The target is an RsbT co-antagonist protein RsbRD N-terminal domain-containing protein from an Acidobacteriota bacterium.

Target sequence: MDMNTVIGVVERNAGKLAERWLERLHKEAGMEDYAREPAPFLLDHVRDAYQEIGTYLDQPRHQVIAEHFRATGMRRRERGLPLAEVIRAVQLARTVLWQYVIEQGIFDSTVNLYQALNLYRQIVTFFDQAVLYAVEGYFETASGEP

Starting antibody Fv, numbered sequentially along each chain: VH: QVQLQESGPGLVKPSETLSLTCTVSGGSISDKEYSWGWIRQPPGKGLEWIGSIDSSGNTYYNPSLKSRVTISVDTSKNQFSLKMNSMTAADTAVYYCARLSGGSSNPRYQGRYEAIDYWGQGTLVTVSS VL: QSALTQPPSVSGAPGQRVAISCTGSSAIINDDNYVHWYQQLPRTAPKLLIYGNYPANSGVPDRFSGSQSGTSASLVITGLQPEDEADYFCQSWDISLNALVFGTGTKVTVL

Folding the sequences together gives this model.
Amino acid sequence: MDMNTVIGVVERNAGKLAERWLERLHKEAGMEDYAREPAPFLLDHVRDAYQEIGTYLDQPRHQVIAEHFRATGMRRRERGLPLAEVIRAVQLARTVLWQYVIEQGIFDSTVNLYQALNLYRQIVTFFDQAVLYAVEGYFETASGEP
Amino acid sequence: QVQLQESGPGLVKPSETLSLTCTVSGGSISDKEYSWGWIRQPPGKGLEWIGSIDSSGNTYYNPSLKSRVTISVDTSKNQFSLKMNSMTAADTAVYYCARLSGGSSNPRYQGRYEAIDYWGQGTLVTVSS
Amino acid sequence: QSALTQPPSVSGAPGQRVAISCTGSSAIINDDNYVHWYQQLPRTAPKLLIYGNYPANSGVPDRFSGSQSGTSASLVITGLQPEDEADYFCQSWDISLNALVFGTGTKVTVL
């Protein structure tokens, strides 16, 4: 299964991945404040990210994507969520994504090894940037606020 | 704590237009994460979705009602509204305004996850003959 | 007729388990759609009880759970309580109509 096919499978199954992420969140130590948030808040944001994952992996530094994740960080601060939990939530989303990619058999053939390593590099790059943008947004003051 | 409050007439004559307004407090109607909508429930019966409007102004209507329904937003008043033309006795119901979550910007997944996460108290609208 | 079918009523004694089914076509209930559940207590507005397969918020008692498989979804109440007596509605999205669809509703009676 090639990289583009695996990305397409992820996008089509984003709802299931979001559910896996939520199950992991509820089991993760130190995530108590985040885990109390309503299910729509928790599932919708991570599901939407998985639905657009191909776009995010292709251009992780694009200004529109950067603004989106900065806004995400700001909104989590406004809800009173600790920054450590916000970062861990993003890290869990990466872990869930990569485990799902492995399950799709990208490592079943040595012919696919280069594609698998390249996909892993793209995933790491994207999630590193998403954390950076979320931290930047977390510390920004919304216009007109004290 | 978002809160939704319906306002408008409780009595409408047949063939006239229903006009209801929902006032949003404890949140912003411009919040890109939410859509705003209307649901009705005839007395003693089930629920029927009327339509919704997203933060970009796109409207989505129940196909059976689409020809006579208009939903609009007034951001300066933090309100959204329902207009329904050509009312009949069959339109007698409790009308609820609602906040919807679970929207997607991807057209392939439009609506697939949407739920009503907050409901107004509802207002009874009677169409007298 | 609603495209999402529920039993008109179910009943149980306090402490018992009840299950409410919600069935529809693959255009409405499928692996890509969430199925949600609402509780409507007598003379009140509905409230979101289950978002997808999960409690909508921390205020929802642990005895409520949702599941979905194929073209069917289920709401289960374990340890039924007198305050659970209400109408319950499932809801999803019909991709063929581009419309939000509610189930026919189920009245839960506590004996």
């Amino acid at each position: 299964m090639d990289m583009n096919t695996v990305i397409g499978v992820v996008e089509r199954n984003a709802g299931k991945l979001a559910e896996r992420w939520l199950e992991r969140l509820h089991k993760e130590a130190g995530m108590e404040d985040y885990a109390r948030e309503p299910a729509p808040f928790l599932l919708d944001h991570v599901r939407d990210a998985y639905q657009e994952i191909g776009t995010y992996l292709d251009q992780p530094r694009h200004q529109v994507i950067a603004e989106h994740f900065r806004a995400t960080g700001m909104r989590r601060r406004e809800r009173g969520l600790p920054l450590a939990e916000v970062i861990r939530a993003v890290q869990l989303a990466r872990t869930v994504l990569w485990q799902y990619v492995i399950e799709q058999g990208i490592f079943d053939s040595t012919v696919n090894l280069y594609q698998a390593l390249n996909l892993y590099r793209q995933i790491v790059t994207f999630f590193d940037q998403a954390v950076l943008y979320a931290v930047e947004g977390y510390f920004e003051t919304a216009s007109g606020e004290p | 704590q978002v809160q939704l409050q319906e306002s408008g007439p409780g009595l409408v004559k047949p063939s006239e237009t229903l006009s209801l307004t929902c006032t949003v407090s404890g949140g912003s109607i411009s919040d890109k994460e939410y859509s705003w909508g209307w649901i009705r429930q005839p007395p003693g019966k089930g629920l029927e979705w009327i339509g919704s409007i997203d933060s970009s102004g796109n409207t989505y209507y129940n196909p059976s009602l689409k020809s006579r329904v208009t939903i609009s937003v007034d951001t300066s008043k933090n309100q959204f509204s329902l207009k329904m033309n050509s009312m009949t006795a069959a339109d007698t119901a409790v009308y609820y305004c609602a906040r919807l979550s679970g929207g997607s910007s991807n057209p392939r997944y439009q609506g697939r996850y949407e739920a009503i996460d907050y409901w107004g108290q509802g207002t009874l609208v009677t169409v007298s003959s | 007729q609603s495209a999402l079918t529920q039993p008109p009523s179910v009943s149980g004694a306090p402490g018992q388990r009840v299950a409410i089914s919600c069935t529809g076509s693959s255009a409405i209930i499928n692996d890509d759609n969430y199925v949600h559940w609402y509780q409507q207590l007598p003379r009140t507005a509905p409230k979101l009880l289950i978002y997808g397969n999960y409690p909508a918020n921390s205020g929802v008692p642990d005895r409520f759970s949702g599941s979905q498989s194929g073209t069917s979804a289920s709401l289960v109440i374990t340890g039924l309580q007198p305050e659970d007596e209400a109408d319950y509605f499932c809801q999803s999205w019909d991709i063929s109509l581009n419309a939000l669809v509610f189930g026919t509703g189920t009245k839960v009676t506590v004996l």

All structures and statements about binding here come from computation, not experiment.

## Variant 1: VH Tyr109Lys and VL Ser58Asn

In the starting design, VH Tyr109 rests against target Gln51 and hydrogen-bonds to the backbone of target Glu11, while VL Ser58 grazes target Arg36. With lysine and asparagine in their places, predicted binding is far weaker. The complex cannot be modelled reliably, so loss of the tyrosine's contacts is only a plausible cause. The starting design remains the template, the best design so far, on which each new variant is built.

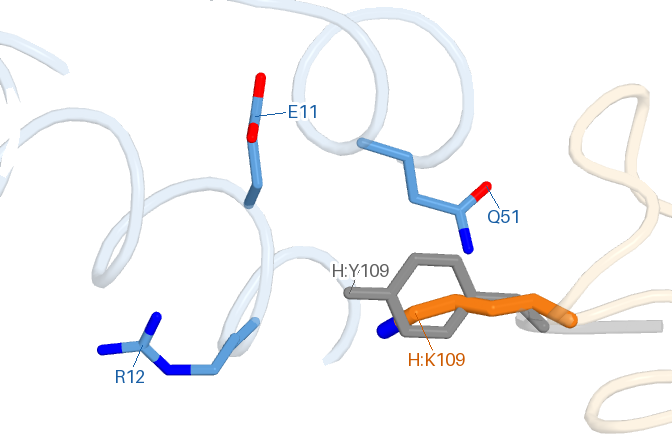
VH Tyr109Lys near target Glu11, Arg12 and Gln51, with the old side chain gray, the new one orange and target residues blue. Only one of the repeated predictions is pictured each time, with dashes for its possible hydrogen bonds; the text follows the consensus of the predictions, so the two can differ.

## Variant 2: VH Ser104Asp and VH Tyr113Thr

Both original CDR-H3 residues hydrogen-bond to target Gln51, and VH Tyr113 also lies against target Arg47. The variant ranks far worse, has no dependable binding geometry and is dropped. Aspartate may be repelled by target Asp48, or threonine may be too short to reach Arg47, but the effects cannot be separated.

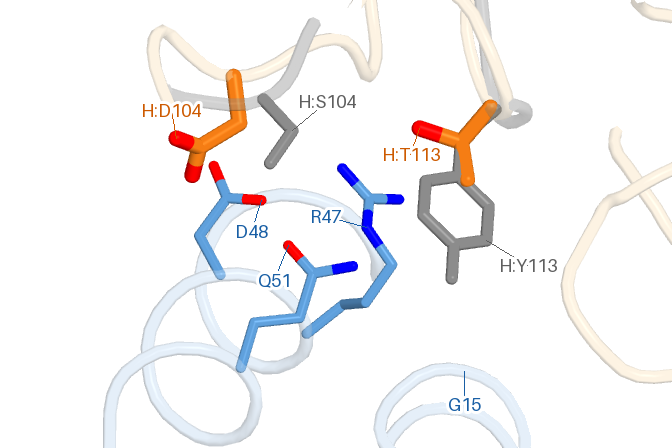
VH Ser104Asp and Tyr113Thr overlaid on the template's pose, near target Arg47, Asp48 and Gln51.

## Variant 3: VL Tyr54Phe

VL Tyr54, in CDR-L2, sits against Glu19, Leu22 and Glu23 of a target helix and hydrogen-bonds to Glu23. Removing its hydroxyl is predicted to boost binding. Phenylalanine keeps the same neighbours without that bond, while target Glu19 gains a contact with VL Tyr34 and a hydrogen bond with VL Asn53. Farther away, VH Glu33 stops resting against target His45. The ring seems to matter more than the hydroxyl, and the edit enters the template.

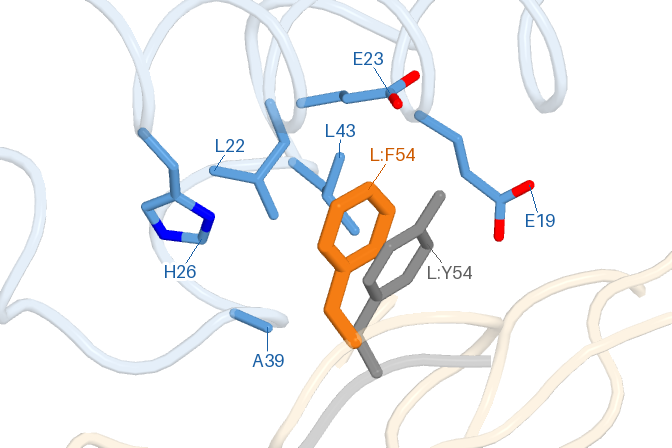
VL Tyr54Phe beside target Glu19, Leu22, Glu23 and His26.

## Variant 4: VH Tyr113Phe and VL Tyr34Pro

In the new template, VH Tyr113 contacts target Gly15 and Arg47. VL Tyr34, in CDR-L1, covers target Gly15 and Glu19 and hydrogen-bonds to the Gly15 backbone. Replacing both leaves predicted binding about the same, and the template stands. VH Phe113 still meets Arg47, whereas VL Pro34 makes no lasting contact. New hydrogen bonds from VH Ser104 and Ser105 to target Asp48 may offset the loss.

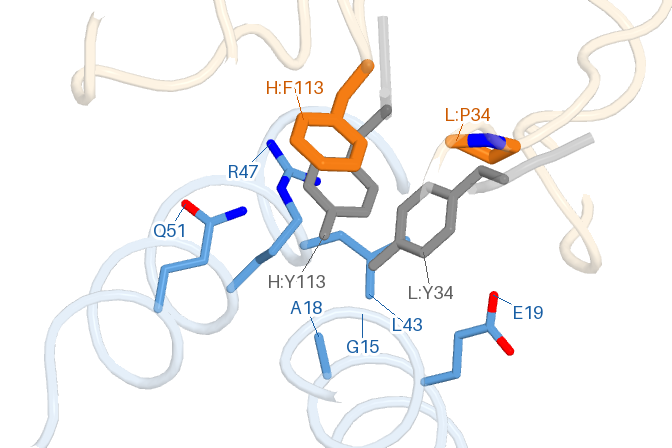
VL Tyr34Pro and VH Tyr113Phe with target Gly15, Glu19 and Arg47.

## Variant 5: VL Asp31Arg and VL Phe54Tyr

One edit reverses the charge of VL Asp31, which here only brushes target Lys16. The other restores the hydroxyl to the ring lying against target Glu19, Leu22 and Glu23. This variant is a far poorer predicted binder and is not kept. Its placement is uncertain, but the reversion undoes an earlier gain, and arginine probably adds repulsion near Lys16.

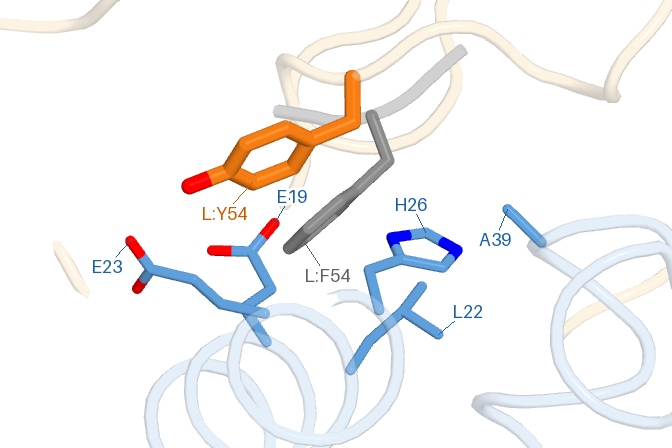
VL Phe54Tyr overlaid on the template's pose, near target Glu19, Leu22 and Glu23.

## Variant 6: VH Ser105His and VL Tyr34Leu

VH Ser105, in CDR-H3, makes marginal contact with target Asp48, while VL Tyr34 engages target Gly15 and Glu19. The double edit ranks about level with the template, which is retained. Histidine leans on Asp48 and bonds to it through its own backbone, and VH Ser104 also gains a hydrogen bond there. Leucine only skims target Glu19 and Arg47, so gains in VH may balance losses in VL.

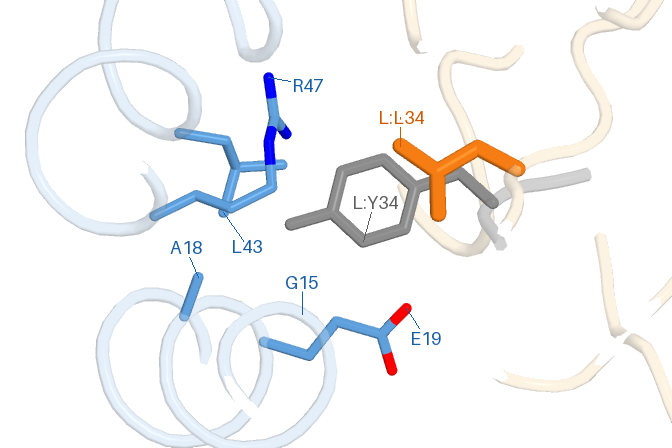
VL Tyr34Leu among target Gly15, Glu19 and Arg47.

## Variant 7: VL Asp32Glu and VL Asn33Ser

Within CDR-L1, VL Asp32 lightly touches target Arg12 and Asn13, and VL Asn33 has no persistent target partner. Predicted binding is stronger with these edits, and both are carried forward. VL Glu32 only grazes Arg12 and VL Ser33 stays off the target, although VL Tyr34 now also reaches target Arg47. The edited residues' own contacts do not explain the gain, which may reflect a small adjustment of the loop.

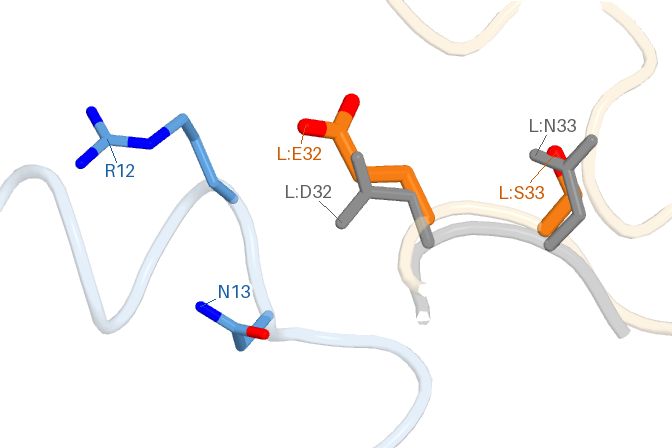
VL Asp32Glu and Asn33Ser near target Arg12 and Asn13.

## Variant 8: VH Ile29Val

This edit shortens a CDR-H1 side chain that has no regular contact with the target. The ranking hardly moves, and the template keeps isoleucine. Valine likewise stays clear of the target, as expected of a conservative change outside the contact surface.

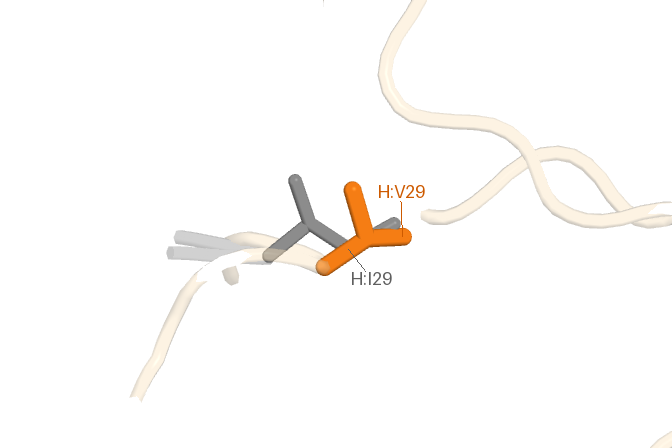
VH Ile29Val, with no target residue close enough to be drawn.

## Variant 9: VH Tyr113Trp

VH Tyr113, lying against target Gly15 and Arg47, is exchanged for a larger aromatic residue. The edit is predicted to diminish binding and is set aside. Tryptophan preserves both contacts and adds target Gln51, so lost contact is not the explanation. The bulkier indole may simply fit less comfortably against these helices.

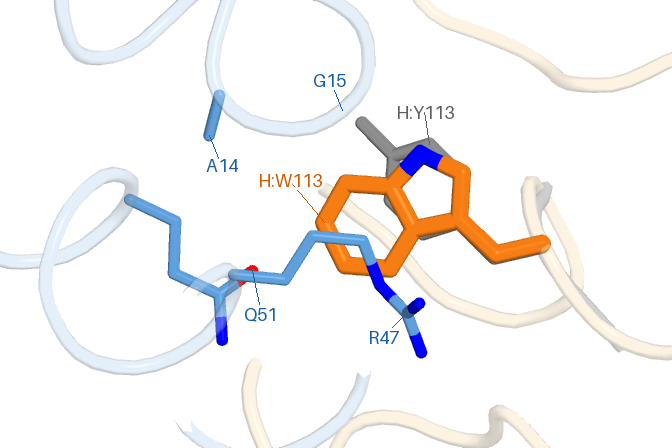
VH Tyr113Trp with target Gly15, Arg47 and Gln51.

## Variant 10: VL Asp31Ala and VL Asn53Tyr

In the current template, VL Asp31 forms a salt bridge with target Lys16, and VL Asn53, in CDR-L2, hydrogen-bonds to target Glu19 through both backbone and side chain. The variant ranks far worse, leaving the template unchanged. No trustworthy model of the complex emerges. Alanine cannot form the salt bridge and tyrosine may crowd Glu19, so either or both could be responsible.

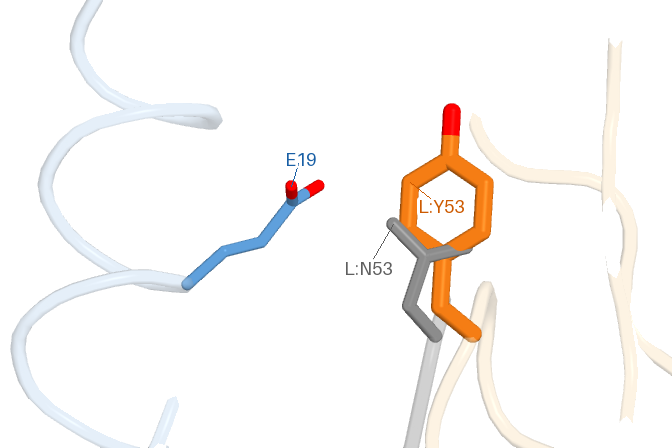
VL Asn53Tyr next to target Glu19.

## Variant 11: VL Tyr34Lys

VL Tyr34 now spans target Gly15, Glu19 and Arg47 while bonding to the Gly15 backbone. Lysine alone makes a far poorer predicted binder, so tyrosine stays. A salt bridge to Glu19 replaces the ring's contacts, and the wider interface shifts. Target Asp44 gains hydrogen bonds, but VH Asp31 loses its salt bridge to target Arg75 and VL Asp31 no longer rests on target Lys16. Since proline and leucine are tolerated here in paired edits, a positive charge near Arg47 may cost more than the missing ring.

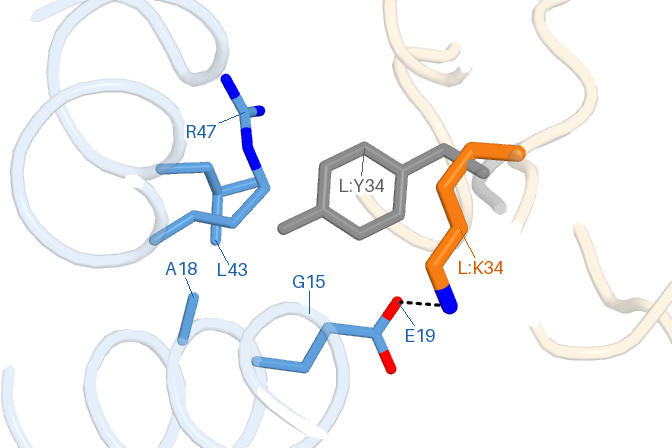
VL Tyr34Lys among target Gly15, Glu19 and Arg47.

## Variant 12: VH Tyr113Ile and VL Tyr34Trp

These edits replace both tyrosines that contact target Gly15 and Arg47. Predicted binding is much weaker, and neither edit is adopted. The Fv finds no convincing position on the target. Branched isoleucine may substitute poorly for a flat ring, and tryptophan may overfill the adjacent space, though neither is tested alone.

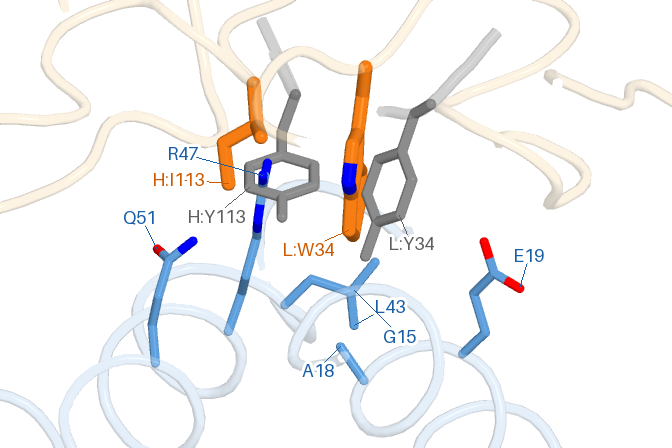
VL Tyr34Trp and VH Tyr113Ile with target Gly15, Glu19, Arg47 and Gln51.

## Variant 13: VL Asn53Ser

VL Asn53 presses against target Glu19 as well as hydrogen-bonding to it. With serine, the design ranks better and becomes the template. The smaller residue keeps the backbone and side-chain hydrogen bonds but gives up the close packing, while VH Glu33 loses a hydrogen bond to target His45. Serine may satisfy the glutamate's carboxylate with less crowding.

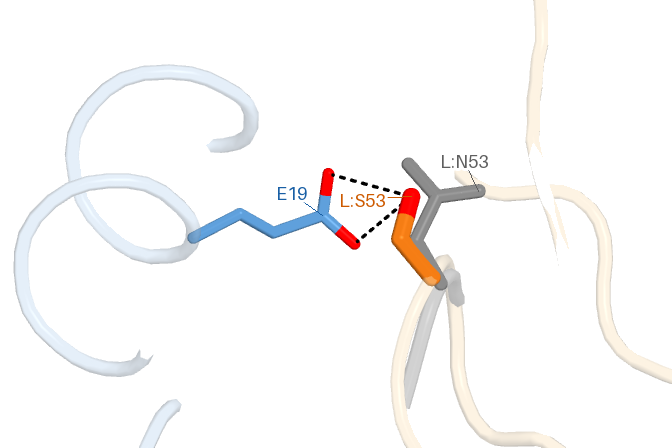
VL Asn53Ser next to target Glu19.

## Variant 14: VH Asp31Gln

VH Asp31, in CDR-H1, forms a salt bridge with target Arg75. Neutral glutamine leaves predicted binding essentially unchanged and is not carried forward. It has no sustained target contact, which suggests that the bridge contributes little, perhaps because VH Glu33 also pairs with Arg75.

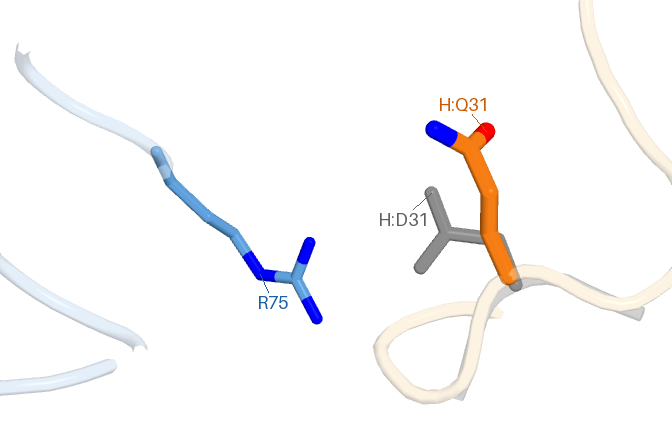
VH Asp31Gln near target Arg75.

## The final design and what the predictions favor

The best design is variant 13, which carries VL Asp32Glu, Asn33Ser, Asn53Ser and Tyr54Phe with an unchanged VH. It ranks far better than the starting design, and its interface is predicted with confidence.

Final sequence: VH: QVQLQESGPGLVKPSETLSLTCTVSGGSISDKEYSWGWIRQPPGKGLEWIGSIDSSGNTYYNPSLKSRVTISVDTSKNQFSLKMNSMTAADTAVYYCARLSGGSSNPRYQGRYEAIDYWGQGTLVTVSS VL: QSALTQPPSVSGAPGQRVAISCTGSSAIINDESYVHWYQQLPRTAPKLLIYGSFPANSGVPDRFSGSQSGTSASLVITGLQPEDEADYFCQSWDISLNALVFGTGTKVTVL

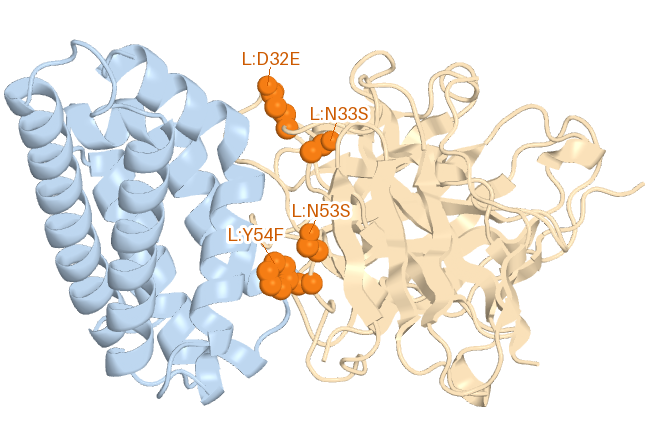
The whole final complex, with the target pale blue, the binder pale orange and side chains that differ from the start as orange spheres.

The predictions favor a binder that lays aromatic rings on the target's helices and surrounds them with polar contacts. The clearest preferences, each isolated by a single edit, are phenylalanine at VL 54, against target Glu19, Leu22, Glu23 and His26, and a small hydrogen-bonding serine at VL 53, facing Glu19. Tyrosines at VL 34 and VH 113 suit the surface around target Gly15 and Arg47, although some uncharged replacements of no greater size are tolerated in combination.

Acidic residues at VL 31 and 32 face target Lys16 and Arg12, with VL Glu32 favored jointly with Ser33. VH Ser104, Asn106 and Tyr109 engage the target at Gln51 and Glu52. VL Tyr51, Ala56 and Asn57 cover target Pro38 to Pro40 and Leu43, but their importance is untested. VH 29 and 31 appear permissive.

The predictions disfavor lysine at VL 34 and tryptophan at VH 113, even though each makes a new interaction. With less certainty, because the evidence comes from paired edits, they also argue against removing the acid at VL 31, placing large rings at VL 53 or tryptophan at VL 34, adding an acid at VH 104, or giving up the aromatic rings at VH 109 and 113.